The target is a site-specific integrase from Streptosporangiaceae, and the sequence shown may be only one domain of it.

Target sequence: MAARRGGASVPRGRCIALIPYYAGARISEVVRLDTDDVQLSARKGRLRLYGKCGKFREVDIHPQLRAELQLWLDEHPNWPNADGNRALFLAVELP

Starting binder, a minibinder of 63 residues: MSEDERYFVRMVMNVAEEFRDYPISPEHRARFDRLMRKLREEGSVEAANEMLAFLVKIMLENQ

Predicted starting complex, target first:
């Protein structure tokens, strides 16, 4: 028994949990996030959250969430289904 | 329930499964099991948000 898929996806799950908590994101906003909605600089980050009718707001990213997003973005290109997929949270085993 | 909400609930179920191996105290294990059962039985946004709030709590405690 050697498979440890969860280890590679841990930053993903932590980001999914922390965005609603720190950014006050609605569920629809989390599921609609694309990679270009996350802007990380050396010490700061901003997150674009899209509501209805194409409107959006930007929020500052808490330092803990920034660290997790950086880890996840570093792994995102290596994730299954990353090729050509703009979604921040790539599906793993969703129908 | 909307398509986005169904997707979110399924996403939280997947995330919670990853946390089964996360090191947590015995006192938190019982609560995790109850929240997981509620999430599986109800499949609701409310149950998903309760699970996420708990997962955030244990992540912050393990820092």
């Amino acid at each position: 028994m050697a498979a440890r898929r969860g280890g590679a996806s841990v930053p993903r799950g932590r980001c999914i949990a922390l965005i609603p908590y720190y950014a006050g994101a609605r569920i629809s906003e989390v599921v609609r996030l694309d990679t270009d909605d996350v802007q990380l600089s050396a010490r700061k980050g901003r997150l674009r959250l899209y509501g209805k009718c194409g409107k959006f707001r930007e929020v500052d990213i808490h330092p803990q969430l920034r660290a997790e997003l950086q880890l996840w973005l570093d792994e995102h290109p290596n994730w299954p289904n990353a090729d050509g997929n703009r979604a921040l949270f790539l599906a793993v085993e969703l129908p | 329930m909307s398509e986005d909400e169904r997707y979110f609930v399924r996403m939280v179920m997947n995330v919670a499964e990853e946390f089964r191996d996360y090191p947590i105290s015995p006192e938190h294990r019982a609560r995790f099991d109850r929240l997981m059962r509620k999430l599986r039985e109800e499949g609701s946004v409310e149950a998903a948000n309760e699970m996420l709030a708990f997962l955030v709590k244990i992540m912050l405690e393990n820092q």

Every structure here, and every rise, fall or tie in binding, is a computed estimate, not a measurement.

The first design makes two changes to the binder, F19L and N49F. F19, on helix 1, only grazes the target's R14, and N49, on helix 3, only grazes the target's I27. In the F19L, N49F variant, predicted recognition of the target is poorer than in the incumbent, which here is the starting binder, so the incumbent stays. L19 now brushes the target's V10, and F49 rests firmly against I27, while the binder's F8 loses its contact with the target's V31. The contacts don't explain the loss, since F49 touches more of the target than N49 did.

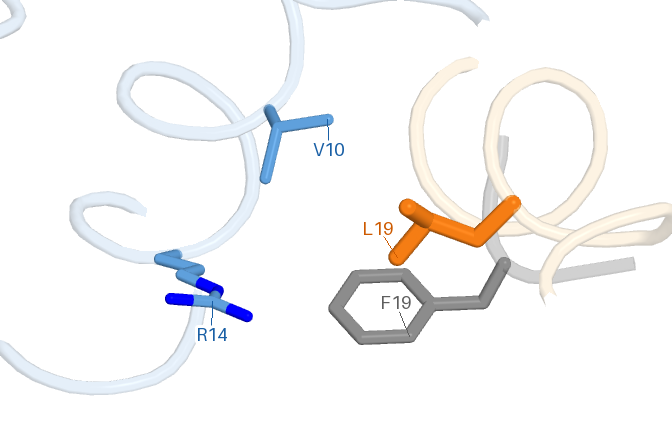
Close-up of F19L, with the old side chain in gray, the new one in orange and the target's V10 and R14 in blue. The close-ups each come from a single predicted structure, whose polar contacts are dashed; a bond that most other predictions lack is treated as absent in the text.

The next design has one change, D4G. D4 sits near the start of helix 1, where it lies against the target's S28 and V31 and forms a salt bridge with the target's R32. The D4G variant, modelled in complex with the target, is seemingly a much weaker binder, and the incumbent stays. The model finds no dependable placement for it, so there are no new contacts to read. Glycine has no side chain to carry a charge, so the likely cost is the lost partner for R32.

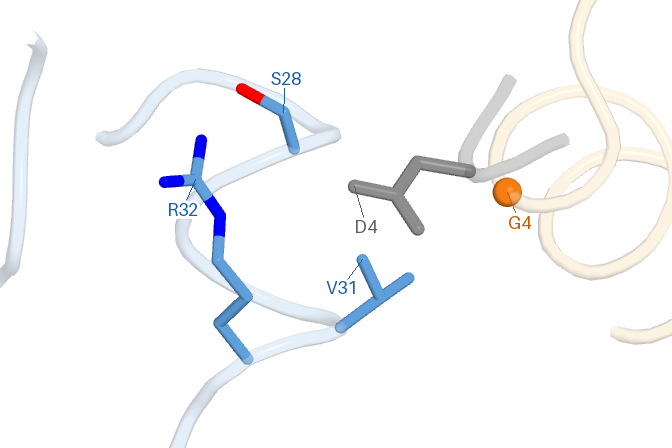
Close-up of D4G, with the target's S28, V31 and R32.

L52K changes a residue in the middle of helix 3. L52 is a greasy side chain resting on the target's A17. The L52K variant is predicted to engage the target far less strongly than the incumbent does, and it is not carried forward. Again the model gives no placement it can stand behind. Lysine brings a positive charge to a spot where leucine met a small nonpolar residue, and that mismatch probably explains the drop.

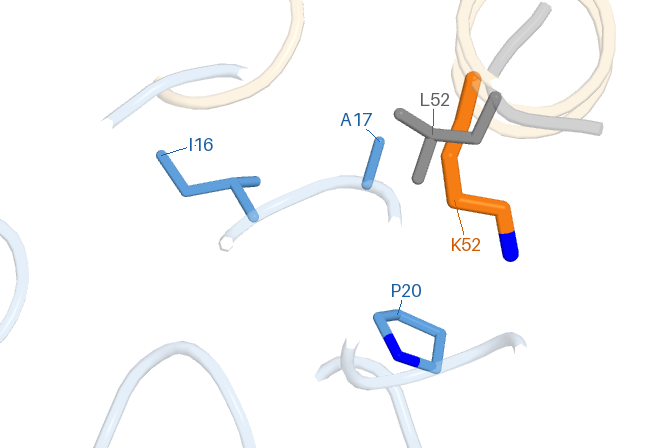
Close-up of L52K, with the target's I16, A17 and P20.

Now three changes come together on helix 1: Y7K, M13K and E18Q. Y7 lies against the target's V31, M13 has no lasting contact, and E18 lightly touches the target's G6, V10 and G13. The computed verdict is a gain, and this design becomes the incumbent. K7 still reaches V31, K13 still touches nothing steadily, and Q18 now brushes S9, V10 and G13. F8 loses V31 here too. The contacts hardly change, so they don't explain the gain, and nothing separates the three changes.

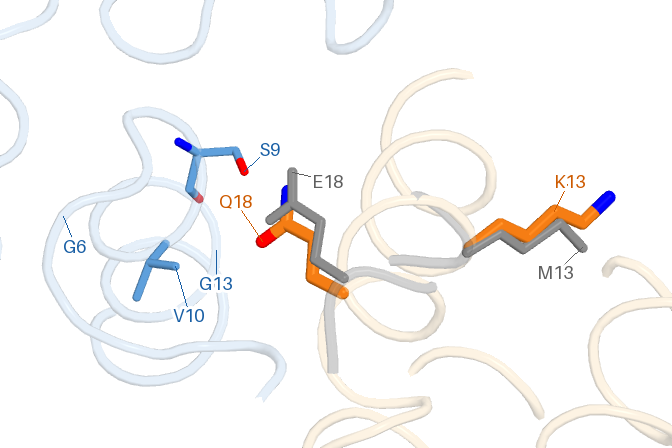
Close-up of E18Q and M13K, with the target's G6, S9, V10 and G13.

The following design combines F19L, H28F and N49F. In the incumbent, F19 and H28, the latter on helix 2, have no steady contact with the target, and N49 grazes I27. In this variant, predicted recognition of the target is far poorer than in the incumbent, which stays. L19 and F28 still touch nothing steadily, while F49 settles against I27. As in the first design, a better contact at position 49 comes with a worse prediction, and the contacts don't say why.

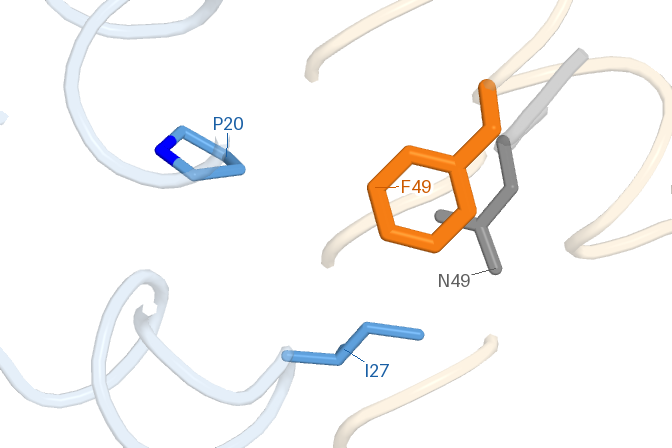
Close-up of N49F, with the target's P20 and I27.

D4E, F8P and V56L come next. D4 holds its salt bridge with the target's R32 and lies against S28, F8 on helix 1 covers I27, and V56 on helix 3 sits against A17 and Y21. The triple variant, modelled with the target, is seemingly a far weaker binder, so the incumbent stays. No trustworthy placement emerges. Glutamate keeps the negative charge, so charge alone can't be the problem. Proline tends to disrupt a helix, which makes F8P a plausible culprit, though the three were never separated.

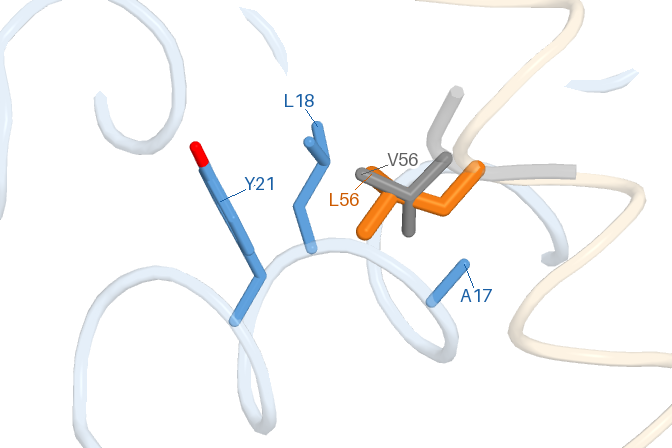
Close-up of V56L, with the target's A17, L18 and Y21.

H28F and M36R both fall on helix 2, and neither H28 nor M36 has a steady contact with the target. The H28F, M36R variant is predicted to engage the target more strongly than the incumbent did, and it takes over as the incumbent. F28 and R36 still don't touch the target. Elsewhere, L52 adds a contact with I16, and Q63, in the loop at the binder's end, loses its hydrogen bond to Q64. Any benefit from these two changes must be indirect, and the contacts don't show how it arises.

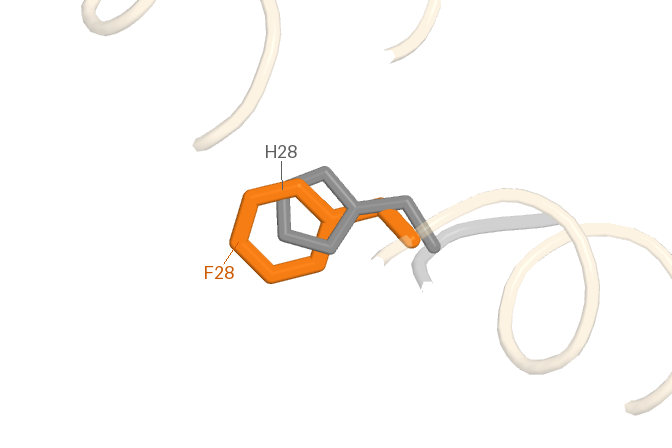
Close-up of H28F, with no target residue close enough to be drawn.

F8H is tested alone. F8 lies against the target's I27 from helix 1. The computed verdict is a large loss, and the incumbent stays. H8 still touches I27, but L52 no longer reaches I16. Histidine is more polar than phenylalanine, so it probably suits the greasy surface of I27 less well, even while touching the same residue.

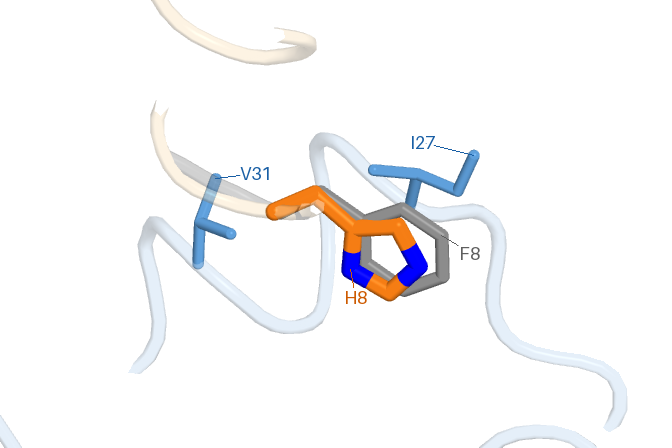
Close-up of F8H, with the target's I27 and V31.

F19L now appears by itself. In this incumbent, F19 lightly touches the target's G13 and R14. In the F19L variant, predicted recognition of the target is about equal to that of the incumbent, which is kept. L19 rests on V10, Q18 gains contact with V92, and Y22, in the loop after helix 1, gains contact with V10. Both side chains are nonpolar, which may be why the exchange costs so little. The extra contacts bring no predicted benefit.

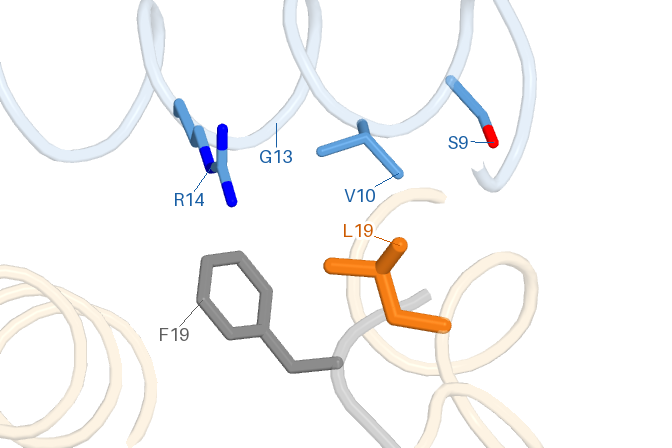
Close-up of F19L, with the target's S9, V10, G13 and R14.

The next design joins D4N, M11F and V45A. D4 pairs with the target's R32 and touches S28, M11 on helix 1 lies among I16, V31 and F89, and V45 on helix 3 covers I27. This variant, modelled with the target, is seemingly a much weaker binder, and it is set aside. The model offers no reliable placement. Asparagine has no charge to offer R32, and D4G alone was also predicted to be costly, so D4N is a likely contributor. The shares of M11F and V45A can't be told.

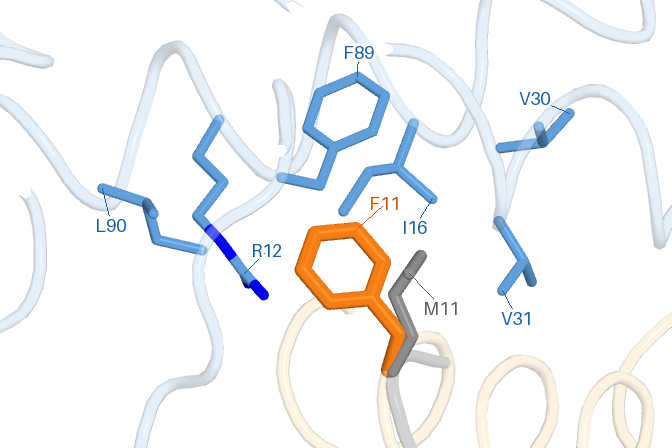
Close-up of M11F, laid onto the earlier design's pose, with the target's R12, I16, V30, V31, F89 and L90.

K7N and L60E are paired next. K7 lightly touches the target's V31, and L60, near the end of helix 3, rests on the target's Y21. The pair is predicted to engage the target far less strongly than the incumbent does, so the incumbent remains. The model can't place this variant with any certainty. L60E puts a negative charge where a nonpolar side chain met an aromatic ring, a probable source of trouble, but K7N may share the blame.

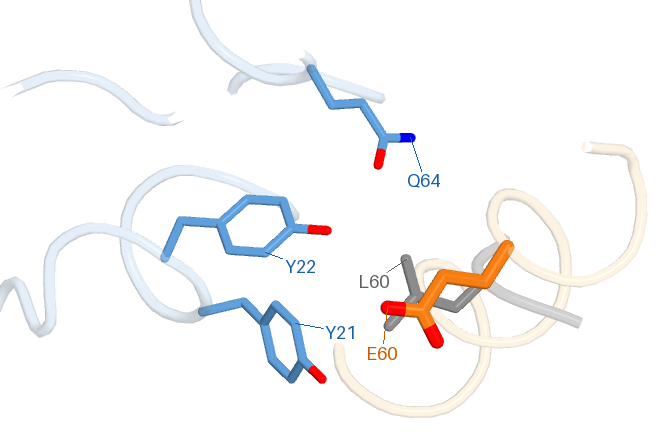
Close-up of L60E, with the target's Y21, Y22 and Q64.

N14A is a single change on helix 1. N14 lies against the target's V92, in a loop. The computed verdict is a gain, and the variant becomes the incumbent. A14 now touches L94 in the same loop, and Q63 regains its hydrogen bond to Q64. Alanine is small and nonpolar, so it probably sits more comfortably than asparagine beside V92 and L94.

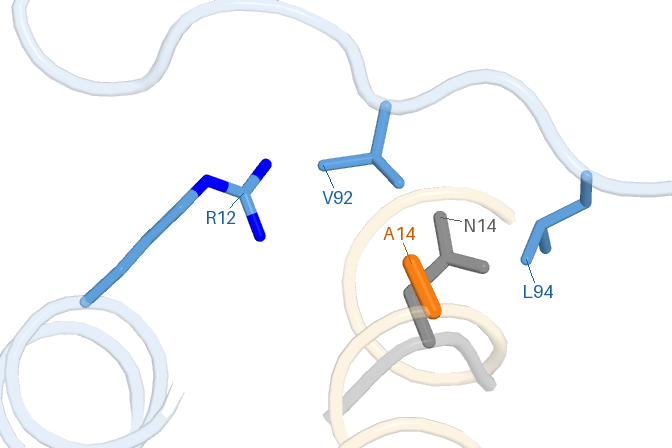
Close-up of N14A, with the target's R12, V92 and L94.

K13L, V15Y and L60I are tried together. K13 brushes the target's L94, V15 on helix 1 sits against G13 and I16, and L60 rests on Y21. In this variant, predicted recognition of the target is far poorer than in the incumbent, which stays. L13 makes firmer contact with L94, Y15 keeps G13 but loses I16, I60 still meets Y21, and Q63 now lies against Q64. Tyrosine is much larger than valine and may not fit where V15 did, though the three changes can't be separated.

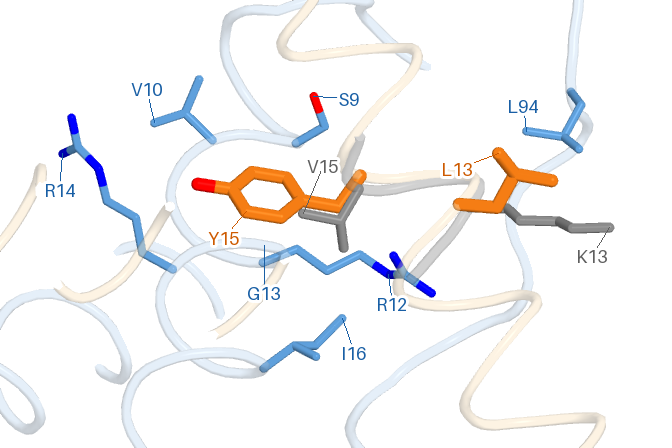
Close-up of V15Y and K13L, with the target's S9, V10, R12, G13, R14, I16 and L94.

F19L returns, this time with L60Y. F19 touches the target's V10 and G13, and L60 touches Y21. The F19L, L60Y variant, modelled with the target, is seemingly a weaker binder, and the incumbent is kept. L19 meets S9 and V10, and Q18 gains V92. Y60 leaves Y21 for L18 and Q64 and forms a hydrogen bond to Y22, while Q63 loses its own bond to Q64. Since F19L alone made little predicted difference in an earlier incumbent, suspicion falls on the bulkier, more polar Y60.

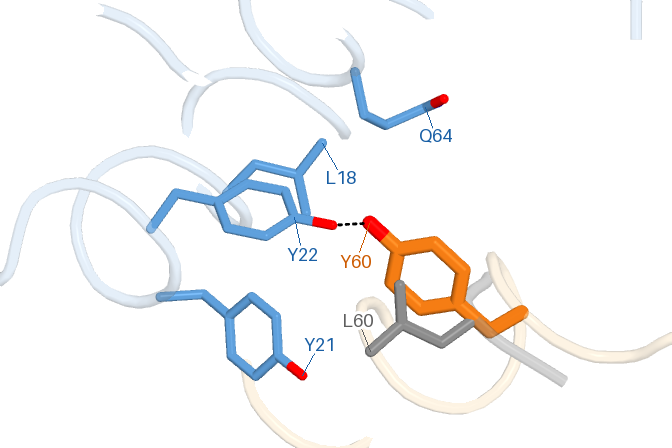
Close-up of L60Y, with the target's L18, Y21, Y22 and Q64.

Another triple follows: E17M, F19L and N49F. E17, on helix 1, has no steady contact, F19 touches the target's V10 and G13, and N49 grazes I27. This design is predicted to engage the target more strongly than the incumbent did, and it becomes the new incumbent. M17 reaches L94, L19 keeps V10, and F49 covers I27. E5 also gains I27, and Q18 gains W79 and a hydrogen bond to S9. Swapping a charge for a nonpolar side chain near L94 may help, but E17M was never tried alone, and the background has changed since F19L and N49F last appeared together.

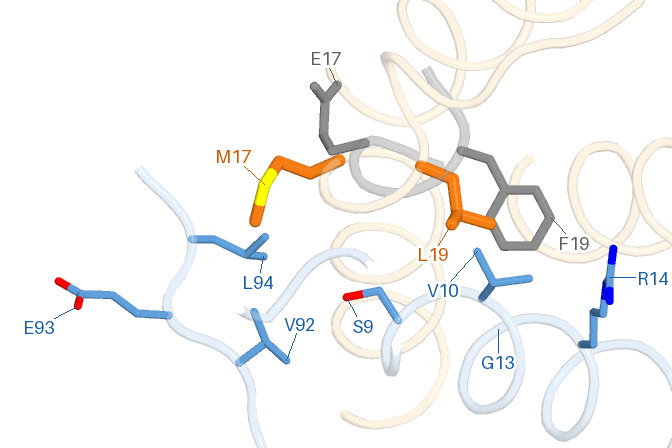
Close-up of F19L and E17M, with the target's S9, V10, G13, R14, V92, E93 and L94.

Q18R, L52R and L60V come next. Q18 hydrogen-bonds to the target's S9 and also touches W79 and V92, L52 covers I16 and A17, and L60 covers Y21. The computed verdict is a large loss, so the incumbent stays. No dependable placement is found. L52R puts a positive charge on a nonpolar patch, much as L52K did, which makes it a likely contributor. The effects of Q18R and L60V remain unknown.

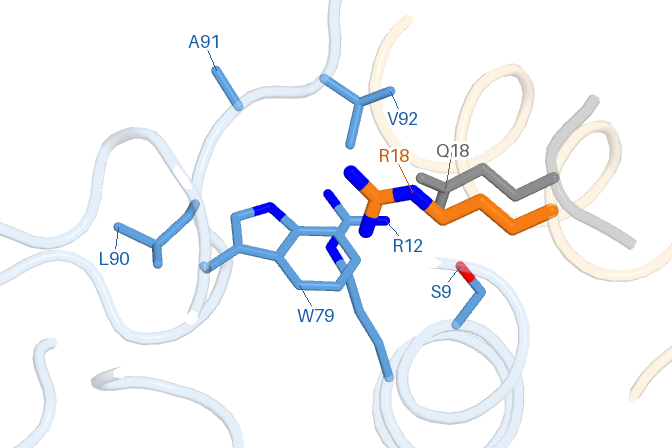
Close-up of Q18R, laid onto the earlier design's pose, with the target's S9, R12, W79, L90, A91 and V92.

E5D, F8N and F49W all alter binder residues that meet the target's I27, two from helix 1 and F49 from helix 3. In this variant, predicted recognition of the target is far poorer than in the incumbent, which is retained. The model can't settle the complex. Asparagine is polar and smaller than phenylalanine, so F8N probably weakens the cover over I27, in keeping with F8H. E5D and F49W can't be judged separately.

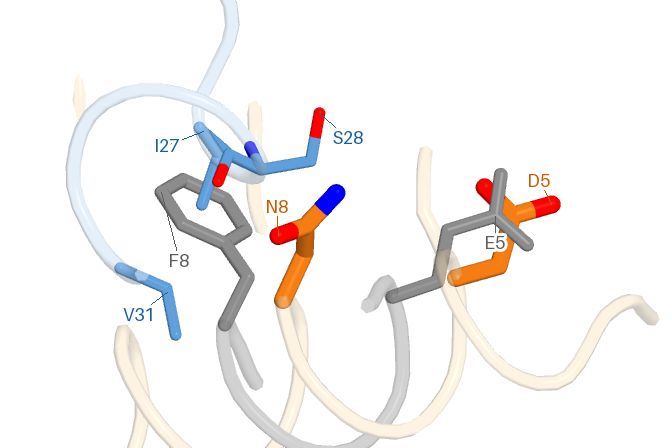
Close-up of F8N and E5D, with the target's I27, S28 and V31.

The last design carries K7F, V15P and M59F. K7 lies against the target's V31, V15 against G13 and I16, and M59, on helix 3, against R14 and L18. The variant, modelled with the target, is seemingly a far weaker binder, and the incumbent stands. Its placement is unreliable. Proline in the middle of helix 1 probably disturbs the helix that carries much of the interface, but the other two changes could also contribute.

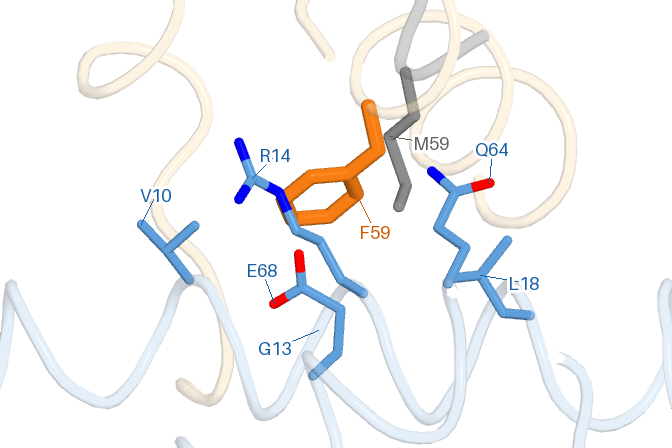
Close-up of M59F, laid onto the earlier design's pose, with the target's V10, G13, R14, L18, Q64 and E68.

The overall best is therefore the E17M, F19L, N49F design, which also carries Y7K, M13K, E18Q, H28F, M36R and N14A. It is predicted to bind far better than the starting binder.

Final binder: MSEDERKFVRMVKAVAMQLRDYPISPEFRARFDRLRRKLREEGSVEAAFEMLAFLVKIMLENQ

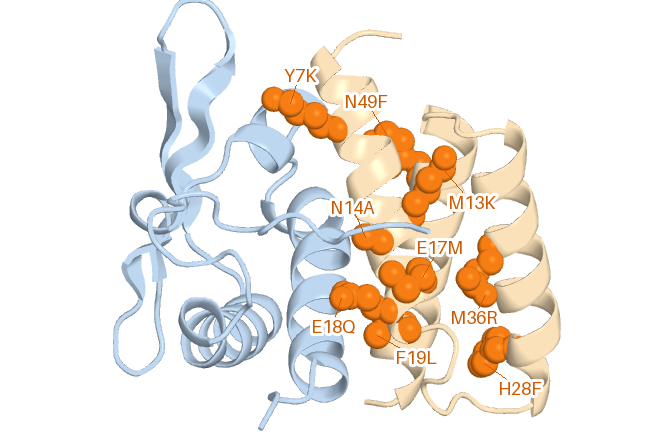
The whole final complex, with the target in pale blue, the binder in pale orange and the side chains that differ from the start as orange spheres.

What the predictions favor is a binder that lays helices 1 and 3 across the target's nonpolar surface and anchors one edge with a charge. At position 4, they favor aspartate, which pairs with the target's R32. Glycine alone is predicted to be very costly, and asparagine and glutamate appear only in losing combinations.

Position 8 wants a large nonpolar side chain over I27. Histidine alone fails badly in the predictions, and asparagine and proline fail in company. Position 52 wants leucine against I16 and A17, and a positive charge there is best avoided. At position 60, leucine against Y21 outlasts glutamate, isoleucine, tyrosine and valine, though each was tried alongside other changes. V15, V56 and M59 fill out the nonpolar contact, and every design that altered them lost, again never in isolation.

Near the target's V92 and L94, a small nonpolar residue at position 14 is favored, and methionine at 17 looks promising. Position 19 accepts phenylalanine or leucine about equally when changed alone. Phenylalanine at 49 depends on its company: it sits in two losing designs and in the final one. Finally, a new contact isn't a gain in itself, and changes on helix 2, away from the target, can still shift the prediction.